An arginine-rich surface poses an awkward chemical problem. Each arginine can accept a salt bridge, a hydrogen bond or a flat side chain laid against it, but burying its charge costs water that a binder must make up for. Such a patch, with acidic and nonpolar residues mixed in, was the site that a nanobody faced on a bacterial Rieske domain-containing protein. All structures and outcomes here are computed predictions, untested by experiment.

Target: MGARCSAAAVRWDAGASADVPERGRLVVDAGETSVGIFRIDGALHAYENRCAHAGGPICQGLMVPRVVELLDERRAIIGSAFDETDLNIACPWHGAEYSIRTGRHAGKPAIALRRIPVEEVGGRIYVIA

Starting nanobody: QVKLEESGGGLVQAGGSLRLSCAASGSTSSIDYVGWFRQAPGKEREFVADISWKTGRPYYADSVKGRFTIYRDNYKNTVYLQMNSLKPEDTAVYYCNALTYTSPDDYWGQGTQVTVSS

Co-folded model of the target and the binder:
Amino acid sequence: MGARCSAAAVRWDAGASADVPERGRLVVDAGETSVGIFRIDGALHAYENRCAHAGGPICQGLMVPRVVELLDERRAIIGSAFDETDLNIACPWHGAEYSIRTGRHAGKPAIALRRIPVEEVGGRIYVIA
Amino acid sequence: QVKLEESGGGLVQAGGSLRLSCAASGSTSSIDYVGWFRQAPGKEREFVADISWKTGRPYYADSVKGRFTIYRDNYKNTVYLQMNSLKPEDTAVYYCNALTYTSPDDYWGQGTQVTVSS
């Protein structure tokens, strides 16, 4: 017998495809793991419902457009705008923002939510946790 | 798993152009996004651009928007970064990065140096 790896991830039925419409979300329990599932541009993205800052319930946060910096020709910041086509999720505890499509922190992309593998098969959504 | 190989880096004068390439191999059907990060000496690694594998939609850091263009060859598993109007502050090691549906971890290339002289 070879050495055993850590406990294998389990495939959980998270609900119907219709439960996560475009720009919608669904938060479910996959055993001991709380998982948020989002649909952006037709694709599903799933993350552990645990903010990288202080562990807050990030997937229940406010979905907001990404703030963009407006720059002059010398690249000095002259204002801010919203990119309505690129959504972030804001942590309800301290307002840290993460890209919904990638899970990366808006200011420090090396910091990220834990990505959860997600499948959509036969009108059902499955997460591997 | 996914393997990424970068190429196309080099030395260029300010105002010049370079095109970086990132060839993906392995489990490429599981790719969600492929893109580029960069890191200058003494600075944190920063996002540059990425592209959705499924839709081809590009996304850019605000500092490179309008100067850099990311695109995918639909017939190859290769992503390109066209870098125009280069500035000395674009000098960095550029890393290809992939996110997949099947792993919580990022995949990274070895990096390619871009140096913009003033």
């Amino acid at each position: 017998m070879g050495a055993r790896c850590s406990a294998a991830a389990v495939r959980w039925d998270a609900g119907a495809s219709a439960d996560v419409p475009e720009r919608g979300r669904l938060v479910v329990d996959a055993g001991e793991t709380s998982v948020g599932i989002f649909r952006i541009d037709g694709a599903l993205h799933a993350y552990e419902n645990r903010c990288a800052h202080a562990g807050g319930p990030i997937c229940q946060g406010l979905m907001v457009p990404r703030v963009v910096e407006l720059l002059d020709e010398r690249r000095a910041i002259i204002g801010s705008a919203f990119d309505e086509t690129d959504l972030n999720i804001a942590c309800p505890w301290h307002g840290a923002e993460y890209s919904i499509r990638t899970g990366r922190h808006a200011g420090k992309p090396a910091i990220a939510l834990r990505r959860i593998p997600v499948e959509e098969v036969g009108g059902r959504i499955y997460v591997i946790a | 798993q996914v393997k990424l190989e970068e190429s196309g880096g080099g030395l260029v004068q300010a105002g010049g152009s370079l095109r970086l390439s990132c060839a993906a191999s392995g489990s490429t059907s599981s790719i969600d996004y492929v893109g580029w990060f960069r890191q200058a000496p003494g600075k944190e690694r920063e996002f540059v651009a990425d592209i959705s594998w499924k839709t081809g939609r590009p996304y850019y850091a605000d500092s490179v928007k309008g100067r850099f263009t990311i695109y995918r060859d639909n017939y190859k598993n290769t992503v390109y970064l066209q870098m125009n109007s280069l500035k000395p502050e674009d000098t960095a090691v550029y890393y290809c990065n992939a996110l997949t549906y099947t792993s919580p971890d990022d995949y990274w290339g070895q990096g390619t140096q871009v140096t913009v002289s003033s």

Numbering is sequential along each chain, without an antibody scheme. A script chose the edits, always in the binder and always on the incumbent, the best design so far.

## Round 1: Asp32Gln, Leu99Ile, Tyr101Phe

In CDR1, Asp32 hydrogen-bonded to target His45 and formed a salt bridge with Arg115. In CDR3, Leu99 lay against target Thr102, Arg104 and Arg115, while Tyr101 grazed the patch around Val118. Predicted binding improved, and this design became the incumbent.

Gln32 gave up the salt bridge, kept His45 and reached the backbone of target Leu44. Ile99 touched target Thr102 and Arg115, Phe101 made a backbone-to-backbone hydrogen bond with target Val118, and binder Asp106 paired with Arg115. The new backbone bonds may have helped, though no single edit could take the credit.

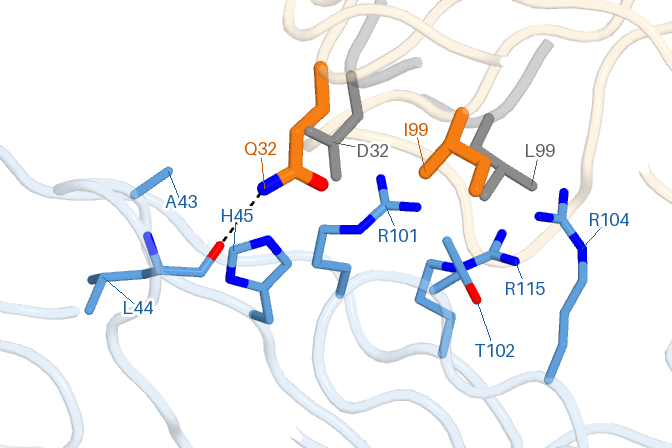
Leu99Ile and Asp32Gln near target Leu44, His45, Thr102 and Arg115, with old side chains gray, new ones orange and target residues blue. Dashes in these pictures mark polar contacts in a single prediction; the text goes by what most predictions agree on, which may be fewer bonds.

## Round 2: Pro104Asp

Pro104, in CDR3, rested on target Pro117 and hydrogen-bonded to Arg115 through its backbone. The model suggested that the edit left affinity far lower. Asp104 touched target Arg115 without forming a salt bridge, and both earlier contacts vanished. Proline's rigid ring probably helped shape the loop.

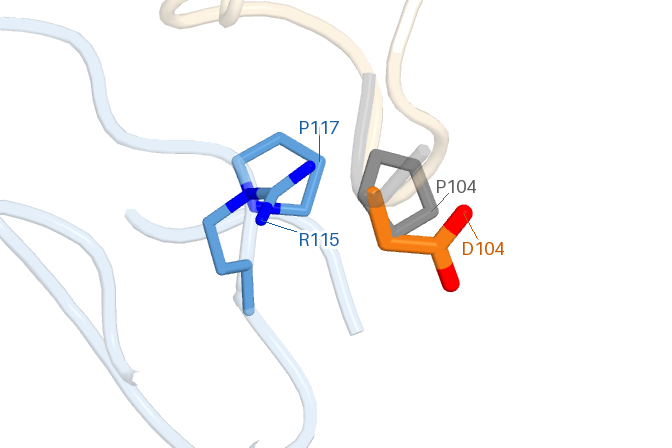
Pro104Asp beside target Arg115 and Pro117.

## Round 3: Ser103Lys

Ser103, in CDR3, only brushed target Arg115 and Pro117. In the modeled complex, lysine loosened binding. It gained a hydrogen bond to the target's Arg115 backbone and leaned on Pro117, but sat near positive Arg114. Binder Phe101 and Arg57 also lost hydrogen bonds. Repulsion and these losses plausibly outweighed the gains.

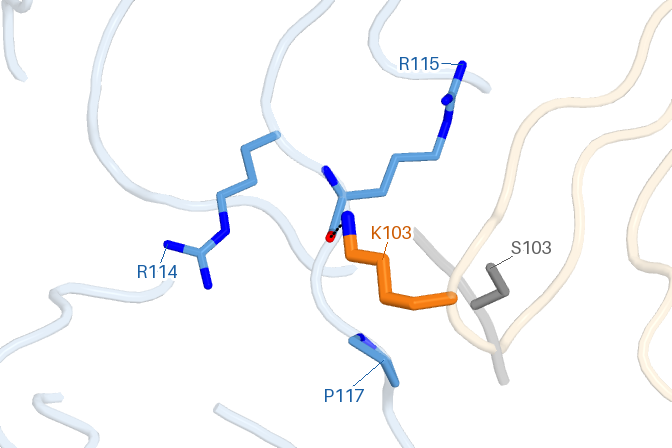
Ser103Lys with target Arg114, Arg115 and Pro117.

## Round 4: Asp105Gly

Asp105, in CDR3, had only marginal contact with target Arg115. Predicted binding went down sharply, and the model found no reliable placement for the binder. So faint a contact does not explain this; added loop flexibility or the lost negative charge might.

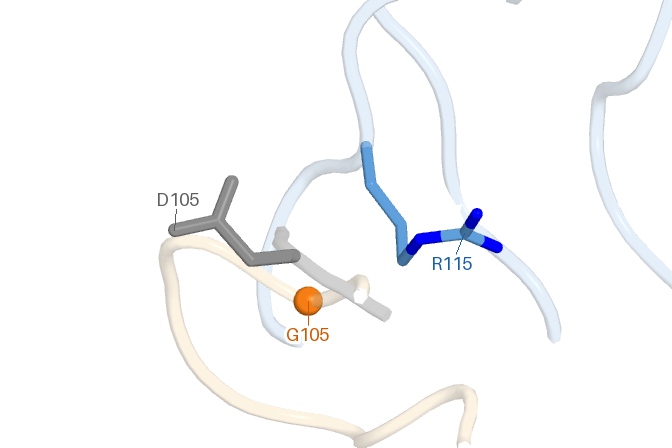
Asp105Gly near target Arg115.

## Round 5: Asn97Asp, Ser103Thr, Asp105Asn

Asn97 hydrogen-bonded to target Arg104, while its CDR3 neighbors Ser103 and Asp105 skimmed Arg115. The predicted hold on the target became far looser. Yet Asp97 made a salt bridge with target Arg104, and Thr103 and Asn105 stayed peripheral. The contacts did not account for the drop.

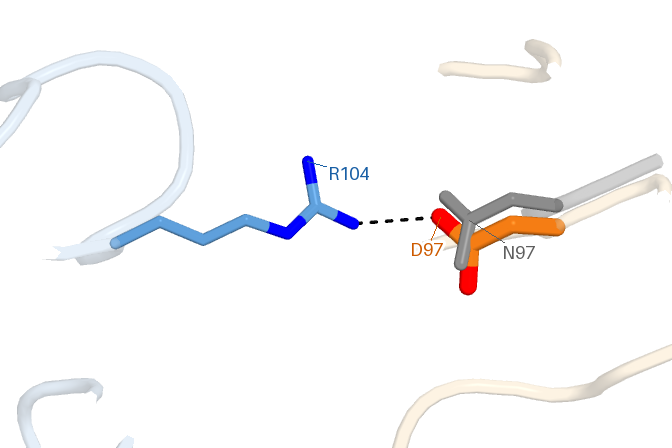
Asn97Asp beside target Arg104.

## Round 6: Tyr33Gly, Thr55Tyr, Arg57Thr

Tyr33, in CDR1, hydrogen-bonded to target His45 and lay against Arg101. In CDR2, Thr55 had no consistent partner, and Arg57 hydrogen-bonded to target Thr85. These edits were expected to leave the binder holding far less tightly. Its placement became uncertain, perhaps because glycine and threonine lacked the reach of the side chains they replaced.

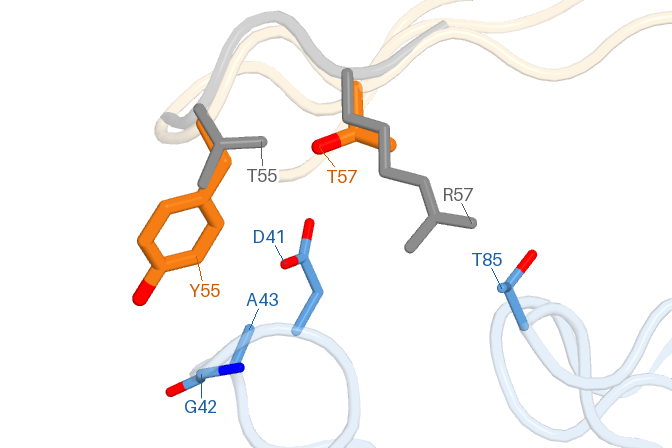
Arg57Thr and Thr55Tyr, laid onto the earlier pose, near target Asp41, Ala43 and Thr85.

## Round 7: Asp50Gln, Thr55Tyr, Thr102Phe

Asp50, in CDR2, formed a salt bridge with target Arg101. Thr55 had no regular contact, and binder Thr102 grazed target Pro117. Predicted binding deteriorated greatly, with no dependable pose. Neutralizing Asp50 may have cost Arg101 its partner, but the added rings could also have been responsible.

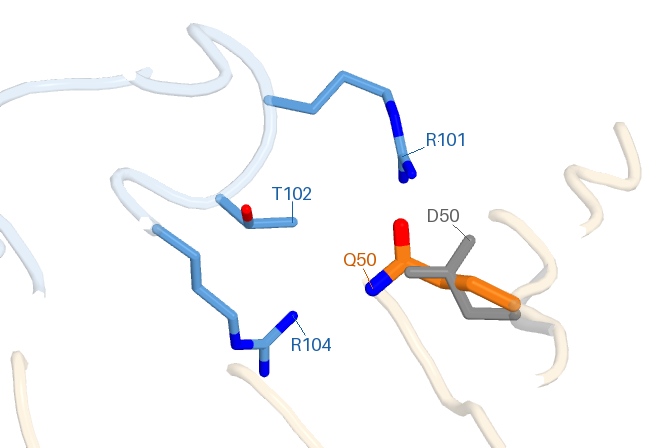
Asp50Gln, laid onto the earlier pose, with target Arg101, Thr102 and Arg104.

## Round 8: Tyr59His, Asn97Asp, Ile99Leu

Tyr59, beside CDR2's Arg57, rested against target Arg101. Asn97 bonded to target Arg104, and Ile99 touched Thr102 and Arg115. The model put affinity far lower than before and could not settle on a complex. Histidine may have covered Arg101 less well, and Asp97 was again a suspect.

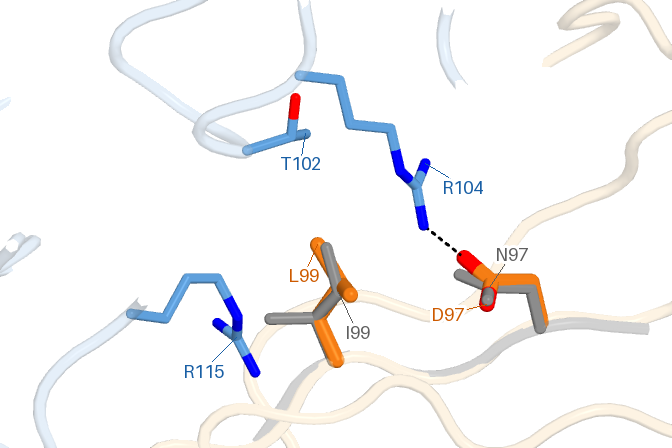
Ile99Leu and Asn97Asp facing target Thr102, Arg104 and Arg115.

## Round 9: Ile99Leu

This edit alone restored the starting residue where Ile99 met target Thr102 and Arg115. Modeled binding was essentially unchanged, and the incumbent stayed. Leu99 also reached target Arg104, while binder Asp106 lost its bridge to Arg115. The isomers seemed interchangeable, pointing to the other edits as the source of round 1's gain and round 8's loss.

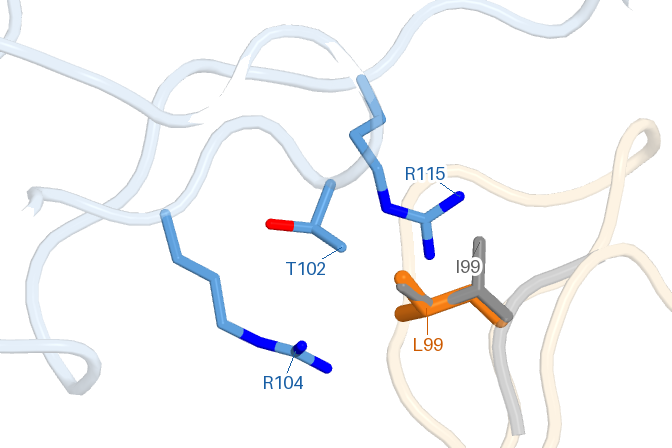
Ile99Leu among target Thr102, Arg104 and Arg115.

## Round 10: Ile99Pro, Ser103Gly, Asp105Ser

Ile99 sat against target Thr102 and Arg115, with Ser103 and Asp105 at the fringe of Arg115. Computed binding fell steeply, and no trustworthy pose emerged. Proline restricts a backbone and glycine frees it, so CDR3 may have changed shape.

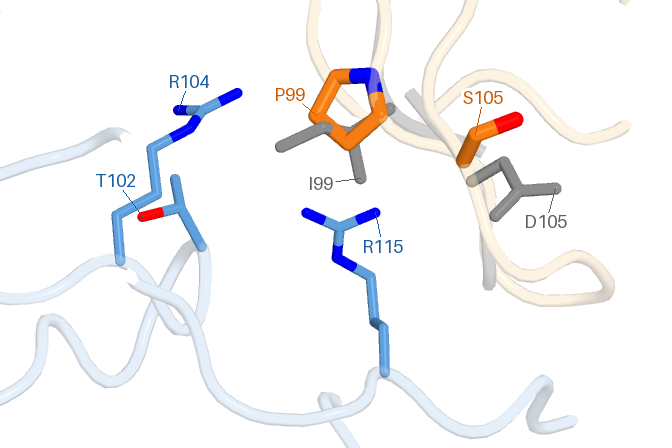
Ile99Pro and Asp105Ser, laid onto the earlier pose, near target Thr102, Arg104 and Arg115.

## Round 11: Gln32Phe, Tyr33Asp, Ser103Phe

Gln32 and Tyr33 both hydrogen-bonded to target His45, and also met Leu44 and Arg101 respectively. Ser103 brushed target Pro117. The predicted grip was much looser, and the binding geometry unresolved. Phenylalanine cannot supply glutamine's side-chain hydrogen bonds, nor aspartate a ring, and either could have mattered.

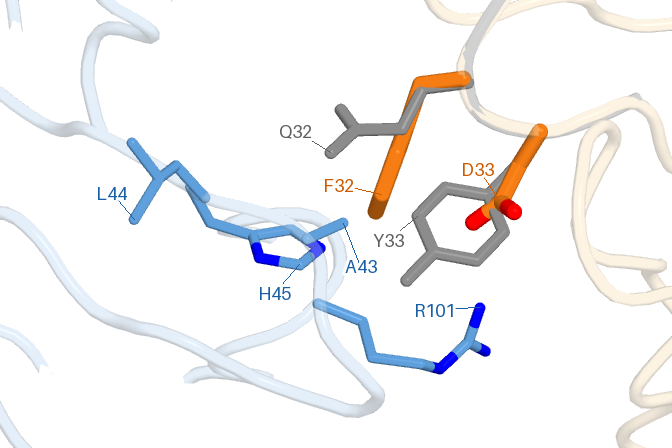
Gln32Phe and Tyr33Asp, laid onto the earlier pose, by target Leu44, His45 and Arg101.

## Round 12: Thr55Gly, Phe101Trp, Asp105Pro

Phe101 was bonded backbone to backbone with target Val118. Thr55 lacked a stable partner, and Asp105 skimmed target Arg115. The edits probably left the binder attached far less tightly, according to the model, which could not place it convincingly. A bulkier ring or a kink in CDR3 might have disturbed the backbone pairing.

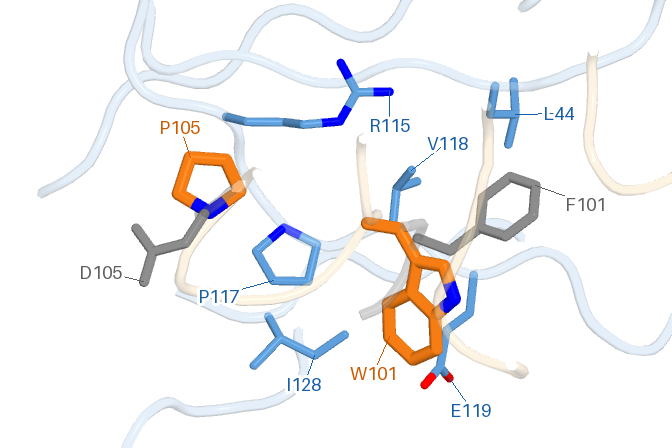
Phe101Trp and Asp105Pro near target Leu44, Arg115, Pro117 and Val118.

## Round 13: Tyr33Asn, Arg57Leu, Pro104Gly

Tyr33 spanned target His45 and Arg101, Arg57 bonded to target Thr85, and Pro104 met target Arg115 and Pro117. Predicted binding worsened markedly, leaving no credible pose. With contacts in every CDR altered at once, the cause could not be singled out.

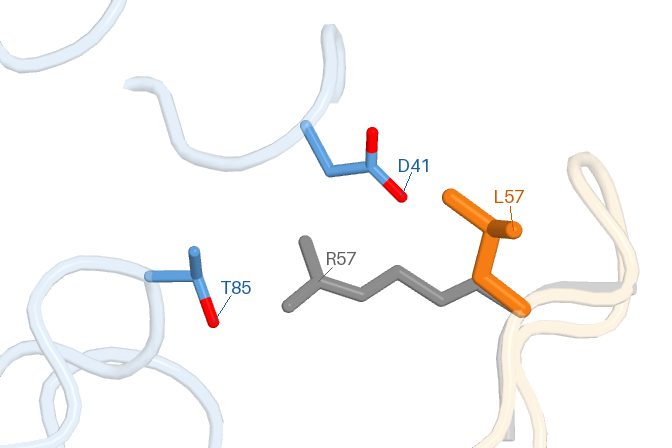
Arg57Leu, laid onto the earlier pose, beside target Asp41 and Thr85.

## Round 14: Tyr59Trp

Tyr59 lay against target Arg101. The model suggested that tryptophan left affinity higher, and this design became the incumbent. Trp59 kept the same partner, while binder Arg57 lost a hydrogen bond to target Thr85. No new contact explained the gain, but a broader, electron-rich ring may suit arginine's flat cation better, consistent with the suspicion about histidine.

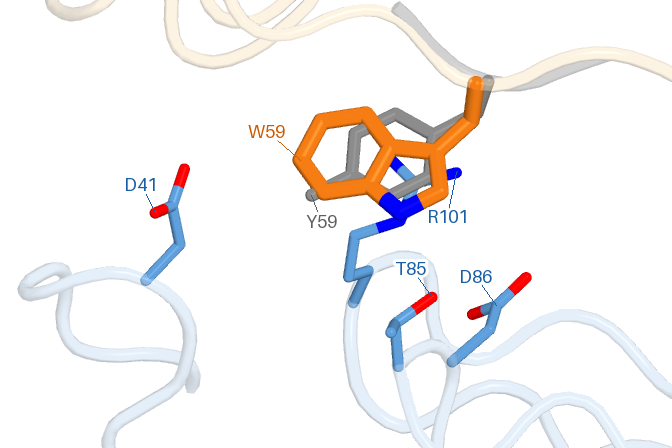
Tyr59Trp with target Asp41, Thr85, Asp86 and Arg101.

## Round 15: Ile99Tyr

In the new incumbent, Ile99 nestled among target Thr102, Arg104 and Arg115. Tyrosine greatly loosened binding in the modeled complex. It hydrogen-bonded to target Tyr47 and Arg115 but lost Arg104. The ring was probably a poor fit for a space that suited compact, branched side chains.

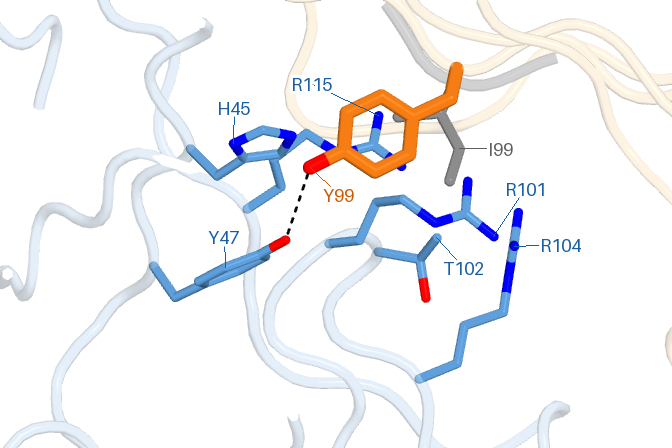
Ile99Tyr among target Tyr47, Thr102, Arg104 and Arg115.

## Round 16: Ile99Met

Methionine replaced the same isoleucine between target Thr102, Arg104 and Arg115. Predicted binding went down, though less than with tyrosine. Met99 also missed target Arg104, and binder Phe37 lost touch with target Pro109. A flexible, unbranched chain may have filled the space less snugly.

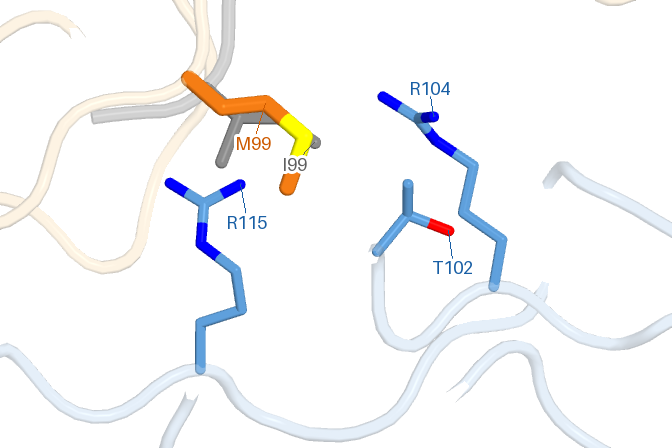
Ile99Met with target Thr102, Arg104 and Arg115.

## Round 17: Tyr33Phe, Thr55Gly, Asn97Gly

Tyr33 and Asn97 hydrogen-bonded to target His45 and Arg104 respectively, and Thr55 now grazed target Asp41. The computed hold became far looser, with the pose in doubt. Losing the tyrosine hydroxyl and asparagine amide could explain this, as could the added glycines' flexibility.

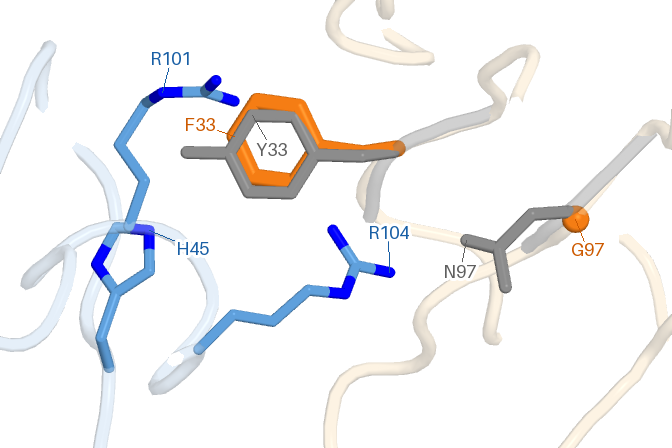
Tyr33Phe and Asn97Gly, laid onto the earlier pose, near target His45, Arg101 and Arg104.

## What the target wants

The best design came from round 14 and carried Asp32Gln, Tyr59Trp, Leu99Ile and Tyr101Phe. It was predicted to bind far better than the start, with a confidently modeled interface.

Final nanobody: QVKLEESGGGLVQAGGSLRLSCAASGSTSSIQYVGWFRQAPGKEREFVADISWKTGRPWYADSVKGRFTIYRDNYKNTVYLQMNSLKPEDTAVYYCNAITFTSPDDYWGQGTQVTVSS

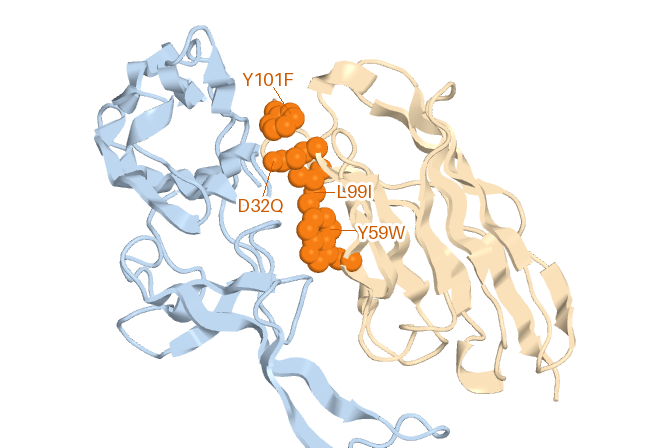
The final complex, with the target pale blue, the binder pale orange and side chains differing from the start as orange spheres.

The predictions favored surrounding the target's arginines with both packing and polar partners. Target Arg101 had binder Tyr33, Trp59 and acidic Asp50. Target Arg104 and Arg115 shared Ile99 and Asp106, with Phe37 and Asn97 also meeting Arg104. At the edges, binder Gln32 bonded to target Leu44 and His45, Phe101's backbone to Val118, and Arg57 and Asp62 paired with target Asp41 and Arg66.

Single edits gave the firmest guidance for the binder: tryptophan at 59, isoleucine or leucine at 99, proline at 104 and aspartate at 105. The predictions disfavored tyrosine or methionine at 99, lysine at 103, aspartate at 104 and glycine at 105. Keeping Tyr33, Asp50, Arg57 and Asn97 also looked prudent, although they were only changed in combinations. An extra hydrogen bond or salt bridge did not by itself mean tighter predicted binding.